Fitting a minibinder to an AhpD family core domain

How does a small protein grip a surface that mixes oily and charged groups? Methionines and aromatic rings offer shelter from water, but the acids and bases beside them need polar partners if they are covered. That is the problem posed by our target, the alkylhydroperoxidase AhpD family core domain from Mycolicibacterium gilvum.

Target sequence: MTQTLATRSRLKIYKASPELYDAMMVLSTAAAKDVDPALGELIKIRASQMNRCAFCLDMHTRDARKIGVSEQKLDLLSAWAEAAGVFDDAERAALALTEAITELGHAGVSDDVYEDAAAVFSDRELGQVIAMAVTINAWNRINAAVRTPPPRR

Starting binder, a helical protein of 65 residues: QETPLEIVEEFFTRALALGNKDPSFMEYMAFDIVDDADDEDDDEEVYKEAVELVEEYAERVEASQ

Folding the sequences together gives this model.
């Protein structure tokens, strides 16, 4: 038995900070309420691509396939802005907002990105899109910090 | 010291208490917790047991609704 591959992972943060995982599970449940599941998976995948989180990306591409998100959408998601006719107006607005929240740099979330989303979504829907994007970004950062590998299959 | 499978069971118990109903997330957490890079025989047996725990979790979620 060699421990070297198993012990090359960083801290097991679920053991060191179980309260973090408890809070994150409550947050995840709250953020998923009233979000169309297919839209939710697109949000989570796009953020995970941008943050290079393999653990989250593996999980959510599988979840998306299970609920019928097309292979074309999954293949083109990292280039969604150029994928005319593949993503509808609501998906495009959510993806633009997700990208702005994820790469939250000097410019923040621009008025154009926010207003396009507000024009497509009700206040409740918009709040939950924001919650989903923020929540997956937190998961991405947890897993990036400790290099959580995707499961073997 | 707890075994990896005991840790998985405790994690699932907390998840159910907190209202988490995401079997996919639980599956991924189970495999992360029981991650064993030692050898293929141990990995296969531990993987099968983790899958069984995930299936039991999913049944408990169904029963709690």
């Amino acid at each position: 038995m060699t421990q070297t591959l198993a012990t090359r992972s960083r801290l097991k943060i679920y053991k060191a900070s179980p309260e973090l995982y408890d809070a994150m599970m409550v947050l995840s449940t709250a953020a998923a309420k009233d979000v169309d599941p297919a839209l939710g998976e697109l949000i989570k995948i796009r953020a995970s691509q941008m943050n290079r989180c393999a653990f989250c990306l593996d999980m959510h591409t599988r979840d998306a396939r299970k609920i019928g998100v097309s292979e074309q959408k999954l293949d083109l998601l990292s280039a969604w802005a150029e994928a005319a006719g593949v993503f509808d107006d609501a998906e495009r607005a959510a993806l633009a907002l997700t990208e702005a929240i994820t790469e939250l740099g000097h410019a923040g979330v621009s008025d154009d990105v926010y207003e396009d989303a507000a024009a497509v979504f009700s206040d409740r829907e918009l709040g939950q899109v924001i919650a989903m994007a923020v929540t997956i970004n937190a998961w991405n950062r947890i897993n990036a910090a400790v290099r959580t590998p995707p499961p073997r299959r | 010291q707890e075994t990896p499978l005991e840790i998985v069971e405790e994690f699932f118990t907390r998840a159910l208490a907190l209202g988490n109903k995401d079997p996919s997330f639980m599956e991924y957490m189970a495999f992360d917790i029981v991650d064993d890079a030692d050898d293929e025989d141990d990995d296969e047996e531990v993987y099968k047991e983790a899958v069984e725990l995930v299936e039991e979790y999913a049944e408990r979620v169904e029963a709690s609704q």

All structures and outcomes here are model predictions, and experiments might disagree. Each design makes substitutions in the best binder so far, the incumbent, and is compared with it.

Design 1. In the binder's first helix, Arg14 forms a salt bridge with target Asp22. In its second, Met29 touches target Tyr14 and Tyr21, while Tyr28 lies against Phe55, Asp58, Met59, Arg62 and Pro151 and hydrogen-bonds to Asp58 and Arg153. Do R14Y, Y28N and M29L leave the target held more firmly? Result: No, far less firmly, the model predicts. No reliable pose emerges, and the blame cannot be divided.

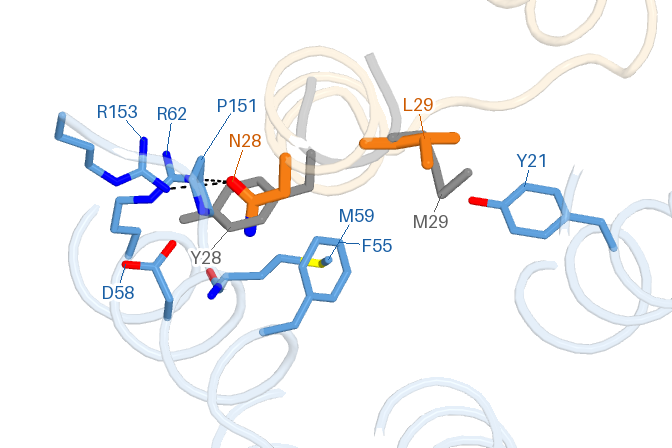
Y28N and M29L near target Tyr21, Phe55 and Asp58, with old side chains gray, new ones orange and target residues blue. Each close-up shows one of several predicted models, with close polar atoms joined by dashes; only those that persist from model to model count as bonds in the text.

Design 2. Is binding preserved, improved or reduced when Y28M alone replaces that well-connected tyrosine? Result: Greatly reduced in the prediction, with no trustworthy pose. Methionine is oily but a poor hydrogen bonder, so it probably cannot satisfy the target's Asp58 and Arg153.

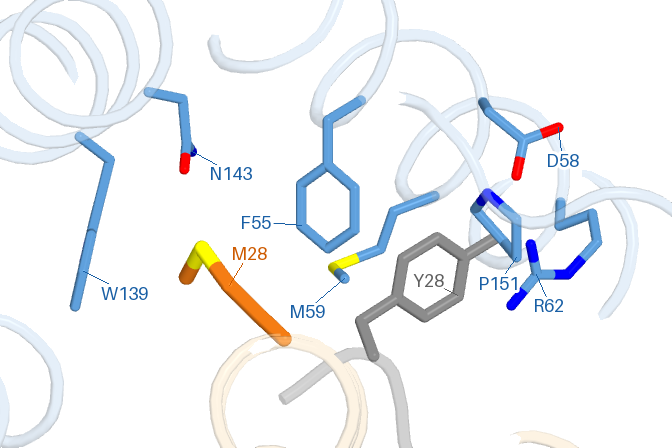
Y28M beside target Phe55, Asp58, Met59 and Arg62.

Design 3. Binder Met29 rests on the rings of target Tyr14 and Tyr21. In what direction, if any, does M29E move binding? Result: Downward, as computed. Glu29 touches and hydrogen-bonds to Tyr21 but loses Tyr14, while binder Asp32 trades target Thr148 for a salt bridge with Lys12. Shielding a carboxylate from water may cost more than these bonds repay.

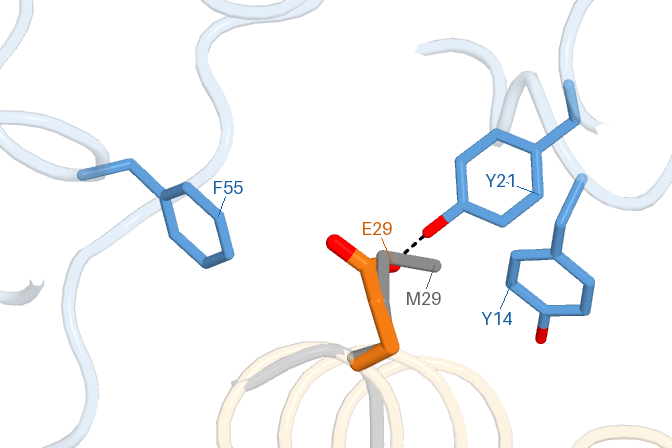
M29E with target Tyr14, Tyr21 and Phe55.

Design 4. Binder Tyr28 hydrogen-bonds to target Asp58, Asp32 touches Thr148, and Asp43, in a loop, pairs with Arg152. Do Y28F, D32E and D43E tighten the hold? Result: No, the predicted hold is far weaker, and the binder cannot be placed with confidence. The missing tyrosine hydroxyl is a suspect, but both acids are lengthened too.

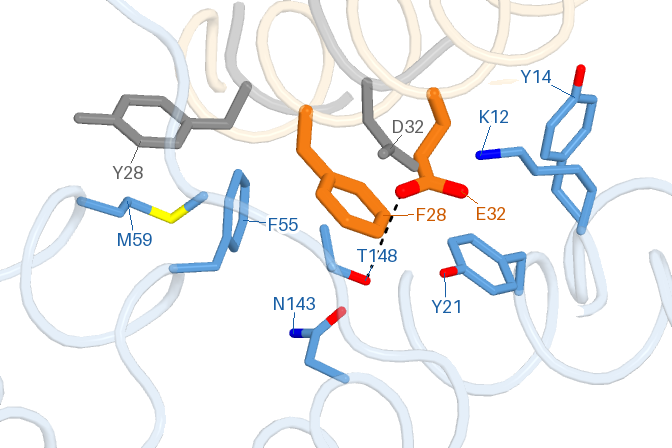
Y28F and D32E near target Lys12, Phe55, Met59 and Thr148.

Design 5. R14P, D32V and D43T remove the charged side chains facing target Asp22, Thr148 and Arg152, respectively. Is binding preserved, improved or reduced? Result: Sharply reduced in the model, with no dependable pose. Neither salt bridge can form and proline may disrupt the first helix, though neither explanation is tested alone.

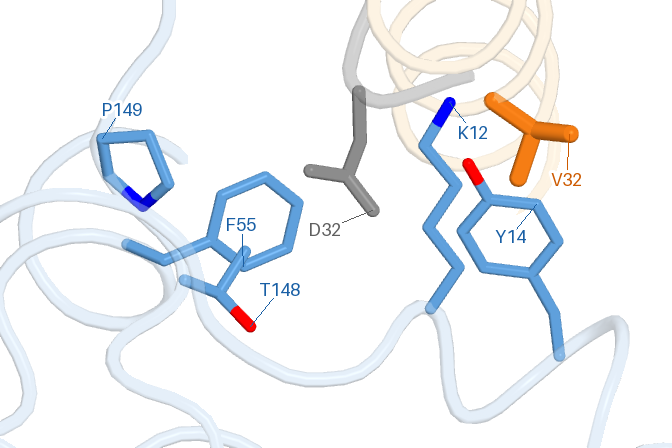
D32V near target Lys12, Tyr14 and Thr148.

Design 6. Binder Tyr28 touches both Asp58 and Arg62 of the target. Which way, if at all, does Y28E move binding? Result: Steeply downward, by prediction, leaving the pose uncertain. An acid might suit the arginine, but it plausibly repels Asp58 and fits poorly against Phe55 and Met59.

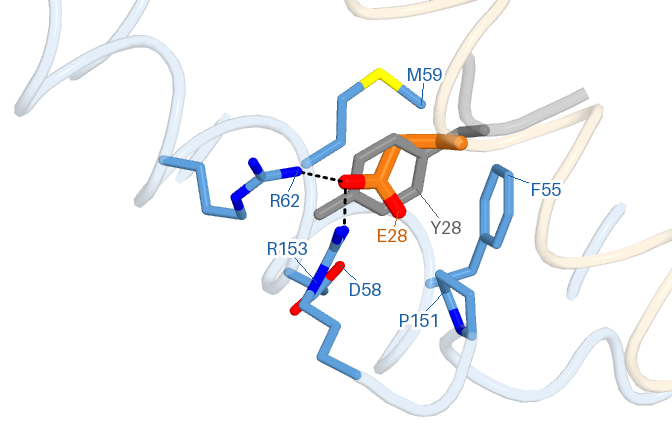
Y28E among target Phe55, Asp58, Arg62 and Arg153.

Design 7. Binder Asn20, in the loop between the first two helices, touches target Met25. Does N20F give a firmer hold? Result: Yes, a far firmer one is predicted, and this becomes the incumbent. Phe20 meets the same methionine, where a nonpolar ring is probably a better match than an amide. The gain comes although binder Phe25 loses its Met25 contact and Asp43 its salt bridge to Arg152.

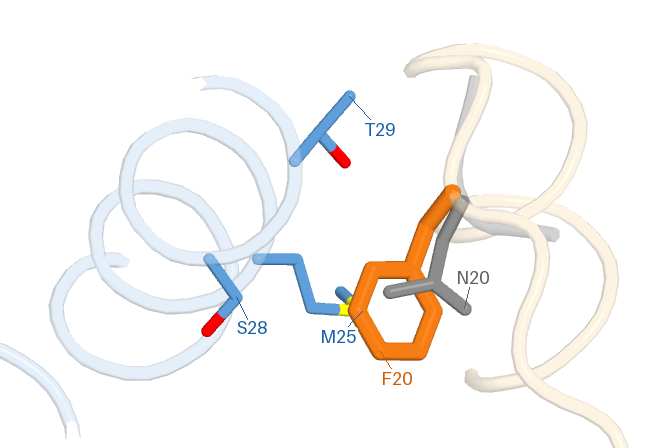
N20F with target Met25, Ser28 and Thr29.

Design 8. With binder Phe20 now on target Met25, is binding preserved, improved or reduced by F20W? Result: Reduced, the model says. Trp20 keeps Met25 and also reaches target Ser28, so lost contact is no explanation. The bulkier indole may simply fit less well.

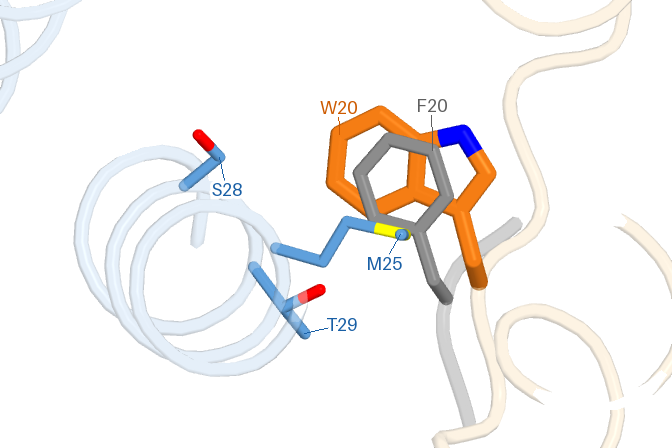
F20W with target Met25, Ser28 and Thr29.

Design 9. In the binder's second helix, Asp32 touches target Thr148 and Ala37 only grazes Lys12; loop residue Asp42 has no lasting partner. Where, if anywhere, do D32H, A37E and D42V take binding? Result: Upward in the prediction, and all three enter the incumbent. His32 keeps Thr148 and adds target Tyr14. Glu37 rests on Lys12, hydrogen-bonds to Tyr14 and forms a salt bridge with Lys15, while Val42 stays unengaged. Fuller coverage around Tyr14 may explain the shared gain.

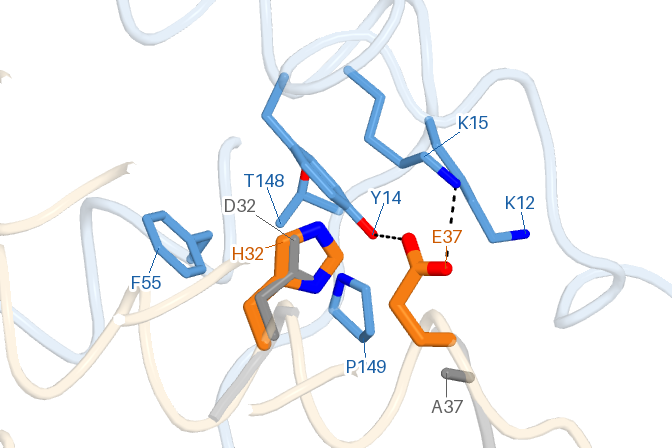
D32H and A37E near target Lys12, Tyr14, Lys15 and Thr148.

Design 10. In the first helix, binder Ile7 touches target Tyr14 and Lys15, and Leu18 touches Asp22 and Met25. In the second, Asp36 contacts and hydrogen-bonds to Lys12 and Tyr14. Do I7F, L18W and D36Y hold the target more firmly? Result: No, less firmly, as modelled. Phe7 keeps its partners; Trp18 hydrogen-bonds to Asp22 but swaps Met25 for Val26; Tyr36 lies on Ser9 and Lys12 without the old hydrogen bonds. Several of these shifts could contribute.

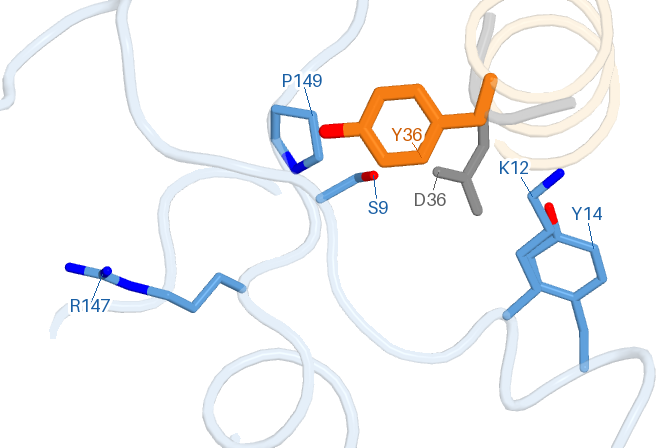
D36Y near target Ser9, Lys12 and Tyr14.

Design 11. Binder Glu10 has no regular partner, Tyr28 sits among target Phe55, Asp58, Met59 and Pro151, and Met29 touches Tyr21. Is binding preserved, improved or reduced after E10D, Y28Q and M29L? Result: Roughly preserved in the prediction; the incumbent stays. Asp10 remains free and Leu29 keeps Tyr21. Gln28 touches Phe55, Met59 and Pro151 and hydrogen-bonds to Asp58, Arg62, Arg153 and the Phe55 backbone. A long, neutral hydrogen bonder can apparently stand in for tyrosine, at least in this later binder.

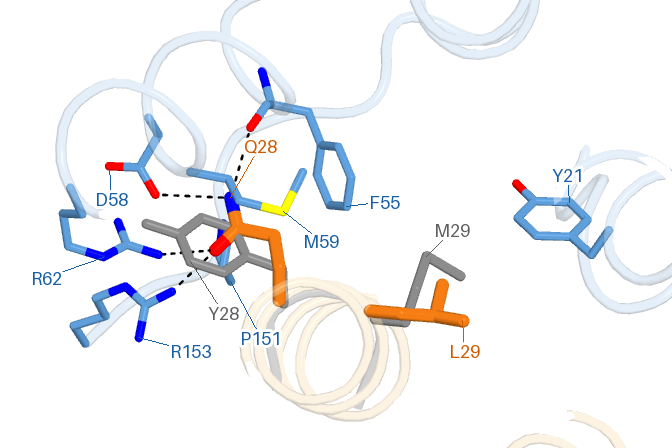
Y28Q and M29L with target Tyr21, Phe55, Asp58 and Arg62.

Design 12. Binder Ser64, in the third helix, makes no sustained target contact. In what direction, if any, does S64A move binding? Result: None to speak of; predicted binding stays put, as does the incumbent. Ala64 is likewise away from the interface.

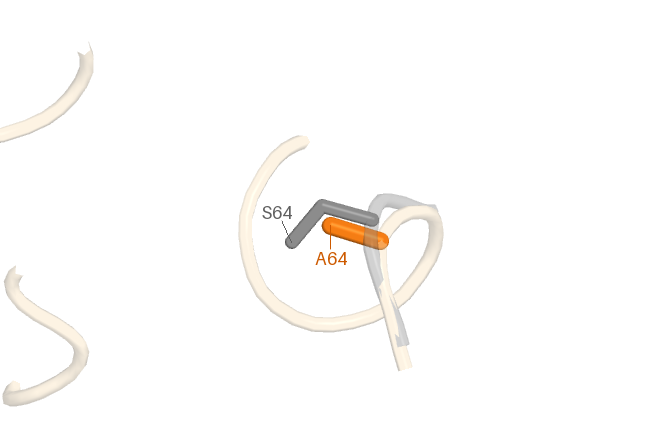
S64A, with no target residue near enough to draw.

Design 13. Binder Ile7 touches target Tyr14 and Lys15, Leu18 touches Asp22 and Met25, and Glu37 engages Lys12, Tyr14 and Lys15. Do I7E, L18T and E37A firm up the hold? Result: No, the computed hold is about as firm, and none is kept. Ala37 only brushes Lys12, and Thr18 meets Asp22 and Val26. New salt bridges, from binder Glu7 to Lys15 and binder Asp38 to Lys12, may make up for losing Glu37.

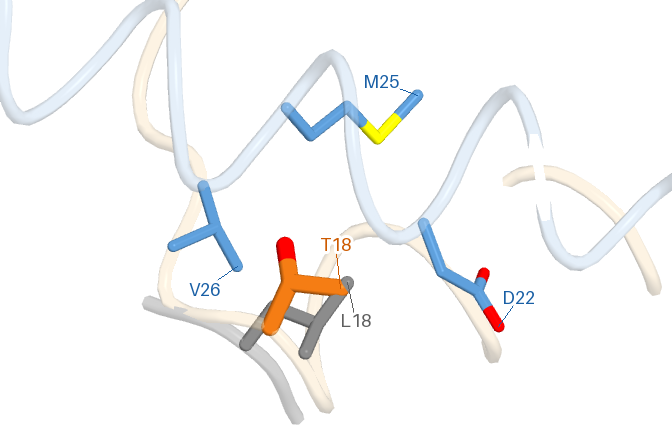
L18T beside target Asp22, Met25 and Val26.

Design 14. Binder Phe25, in the second helix, lies against target Met59 and Trp139. Is binding preserved, improved or reduced by F25Y? Result: Essentially preserved in the model, so the incumbent stands. Tyr25 keeps both partners, suggesting that the ring does the work and the hydroxyl is tolerated.

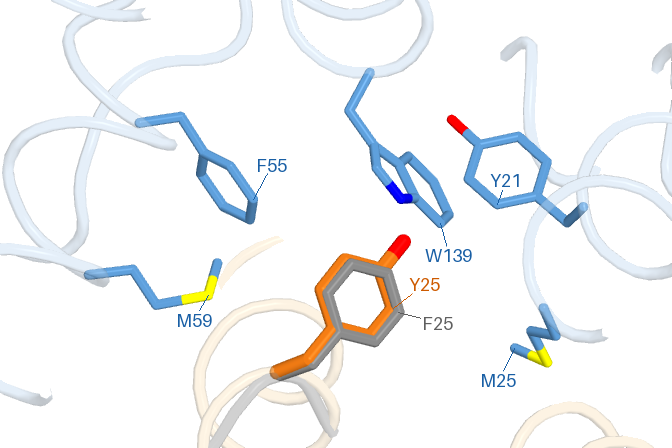
F25Y with target Met59 and Trp139.

Design 15. Binder Asp36 has a backbone hydrogen bond with target Lys12 and another hydrogen bond with Tyr14. Which way, if at all, does D36E shift binding? Result: Neither way appreciably, by prediction, and it is not adopted. Glu36 keeps the backbone bond and exchanges Tyr14 for Ser9, while binder Glu37 gains a salt bridge to Lys12. These polar contacts seem interchangeable.

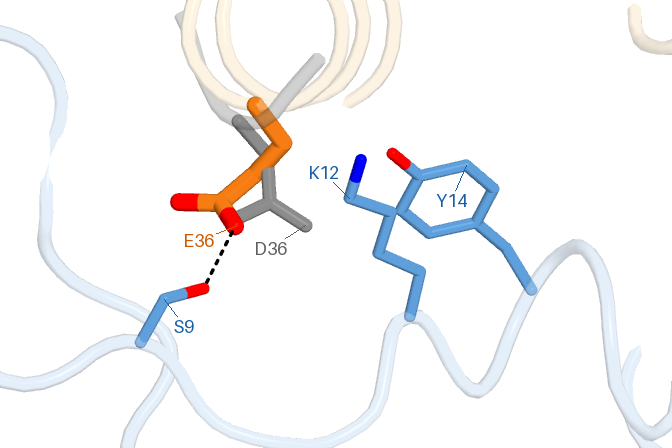
D36E near target Ser9, Lys12 and Tyr14.

Design 16. We return to binder Phe20, on target Met25. Does F20K leave the target bound more firmly? Result: No, much less firmly in the prediction. Lys20 still touches Met25, but a flexible, charged chain probably covers it less favorably than a ring. Asparagine, tryptophan and lysine all make this contact, so touching alone says little.

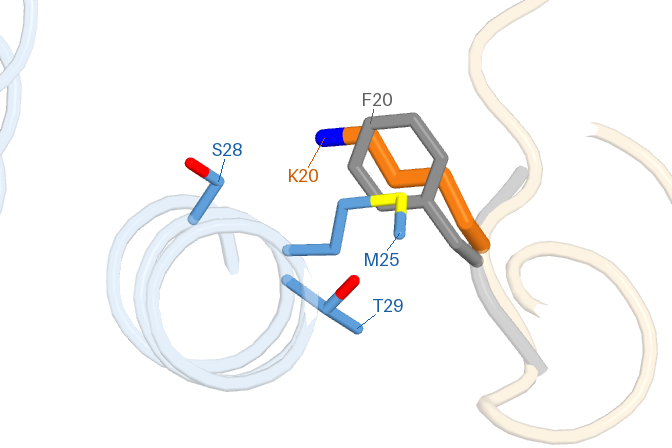
F20K with target Met25, Ser28 and Thr29.

Design 17. In the second helix, binder Glu27 pairs with target Arg62, while Asp36 and Glu37 engage the Lys12 to Lys15 stretch. Is binding preserved, improved or reduced by E27N, D36Y and E37V? Result: Heavily reduced, as computed. Asn27 has no consistent partner, Tyr36 keeps only the backbone bond to Lys12, and Val37 merely touches Tyr14. Binder Ile7, Phe11 and His32 also lose contacts. Removing so much negative charge opposite basic residues is a plausible cause.

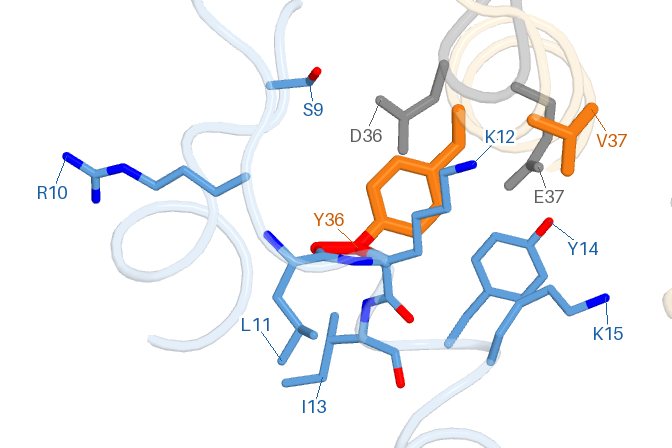
D36Y and E37V near target Lys12, Tyr14 and Lys15.

The best overall is design 9, carrying N20F, D32H, A37E and D42V. Its interface is modelled with confidence, and its predicted binding far exceeds the starting binder's.

Final sequence: QETPLEIVEEFFTRALALGFKDPSFMEYMAFHIVDDEDDEDVDEEVYKEAVELVEEYAERVEASQ

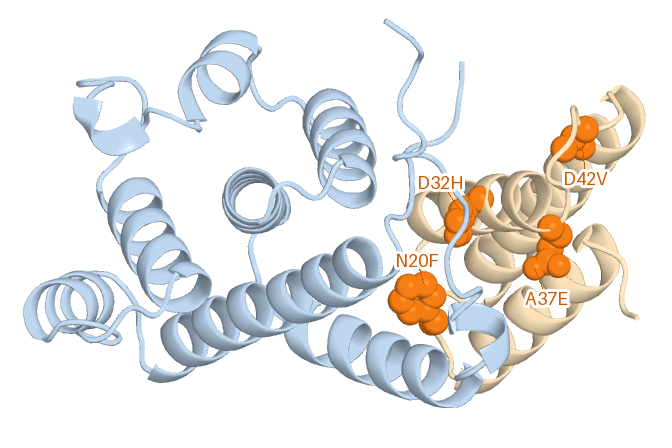
The final complex, target pale blue and binder pale orange, with side chains that differ from the start as orange spheres.

What, then, does this target want? The predictions favor nonpolar cover for its Met25, above all phenylalanine at binder position 20, with binder Phe11, Ala15 and Leu18 alongside. They favor tyrosine at binder position 28 to combine packing with hydrogen bonds to target Asp58, although glutamine serves in one combination. Binder position 25 takes phenylalanine or tyrosine against target Met59 and Trp139, and position 29 suits a nonpolar side chain against Tyr21.

Around this core, the predictions favor binder acids facing the target's Lys12, Lys15 and Arg62, with some freedom in placement, and His32 beside target Tyr14, though its contribution is never isolated. They discourage asparagine, lysine or tryptophan at binder position 20, methionine or glutamate at 28, glutamate at 29, and stripping the acids from 27, 36 and 37 together.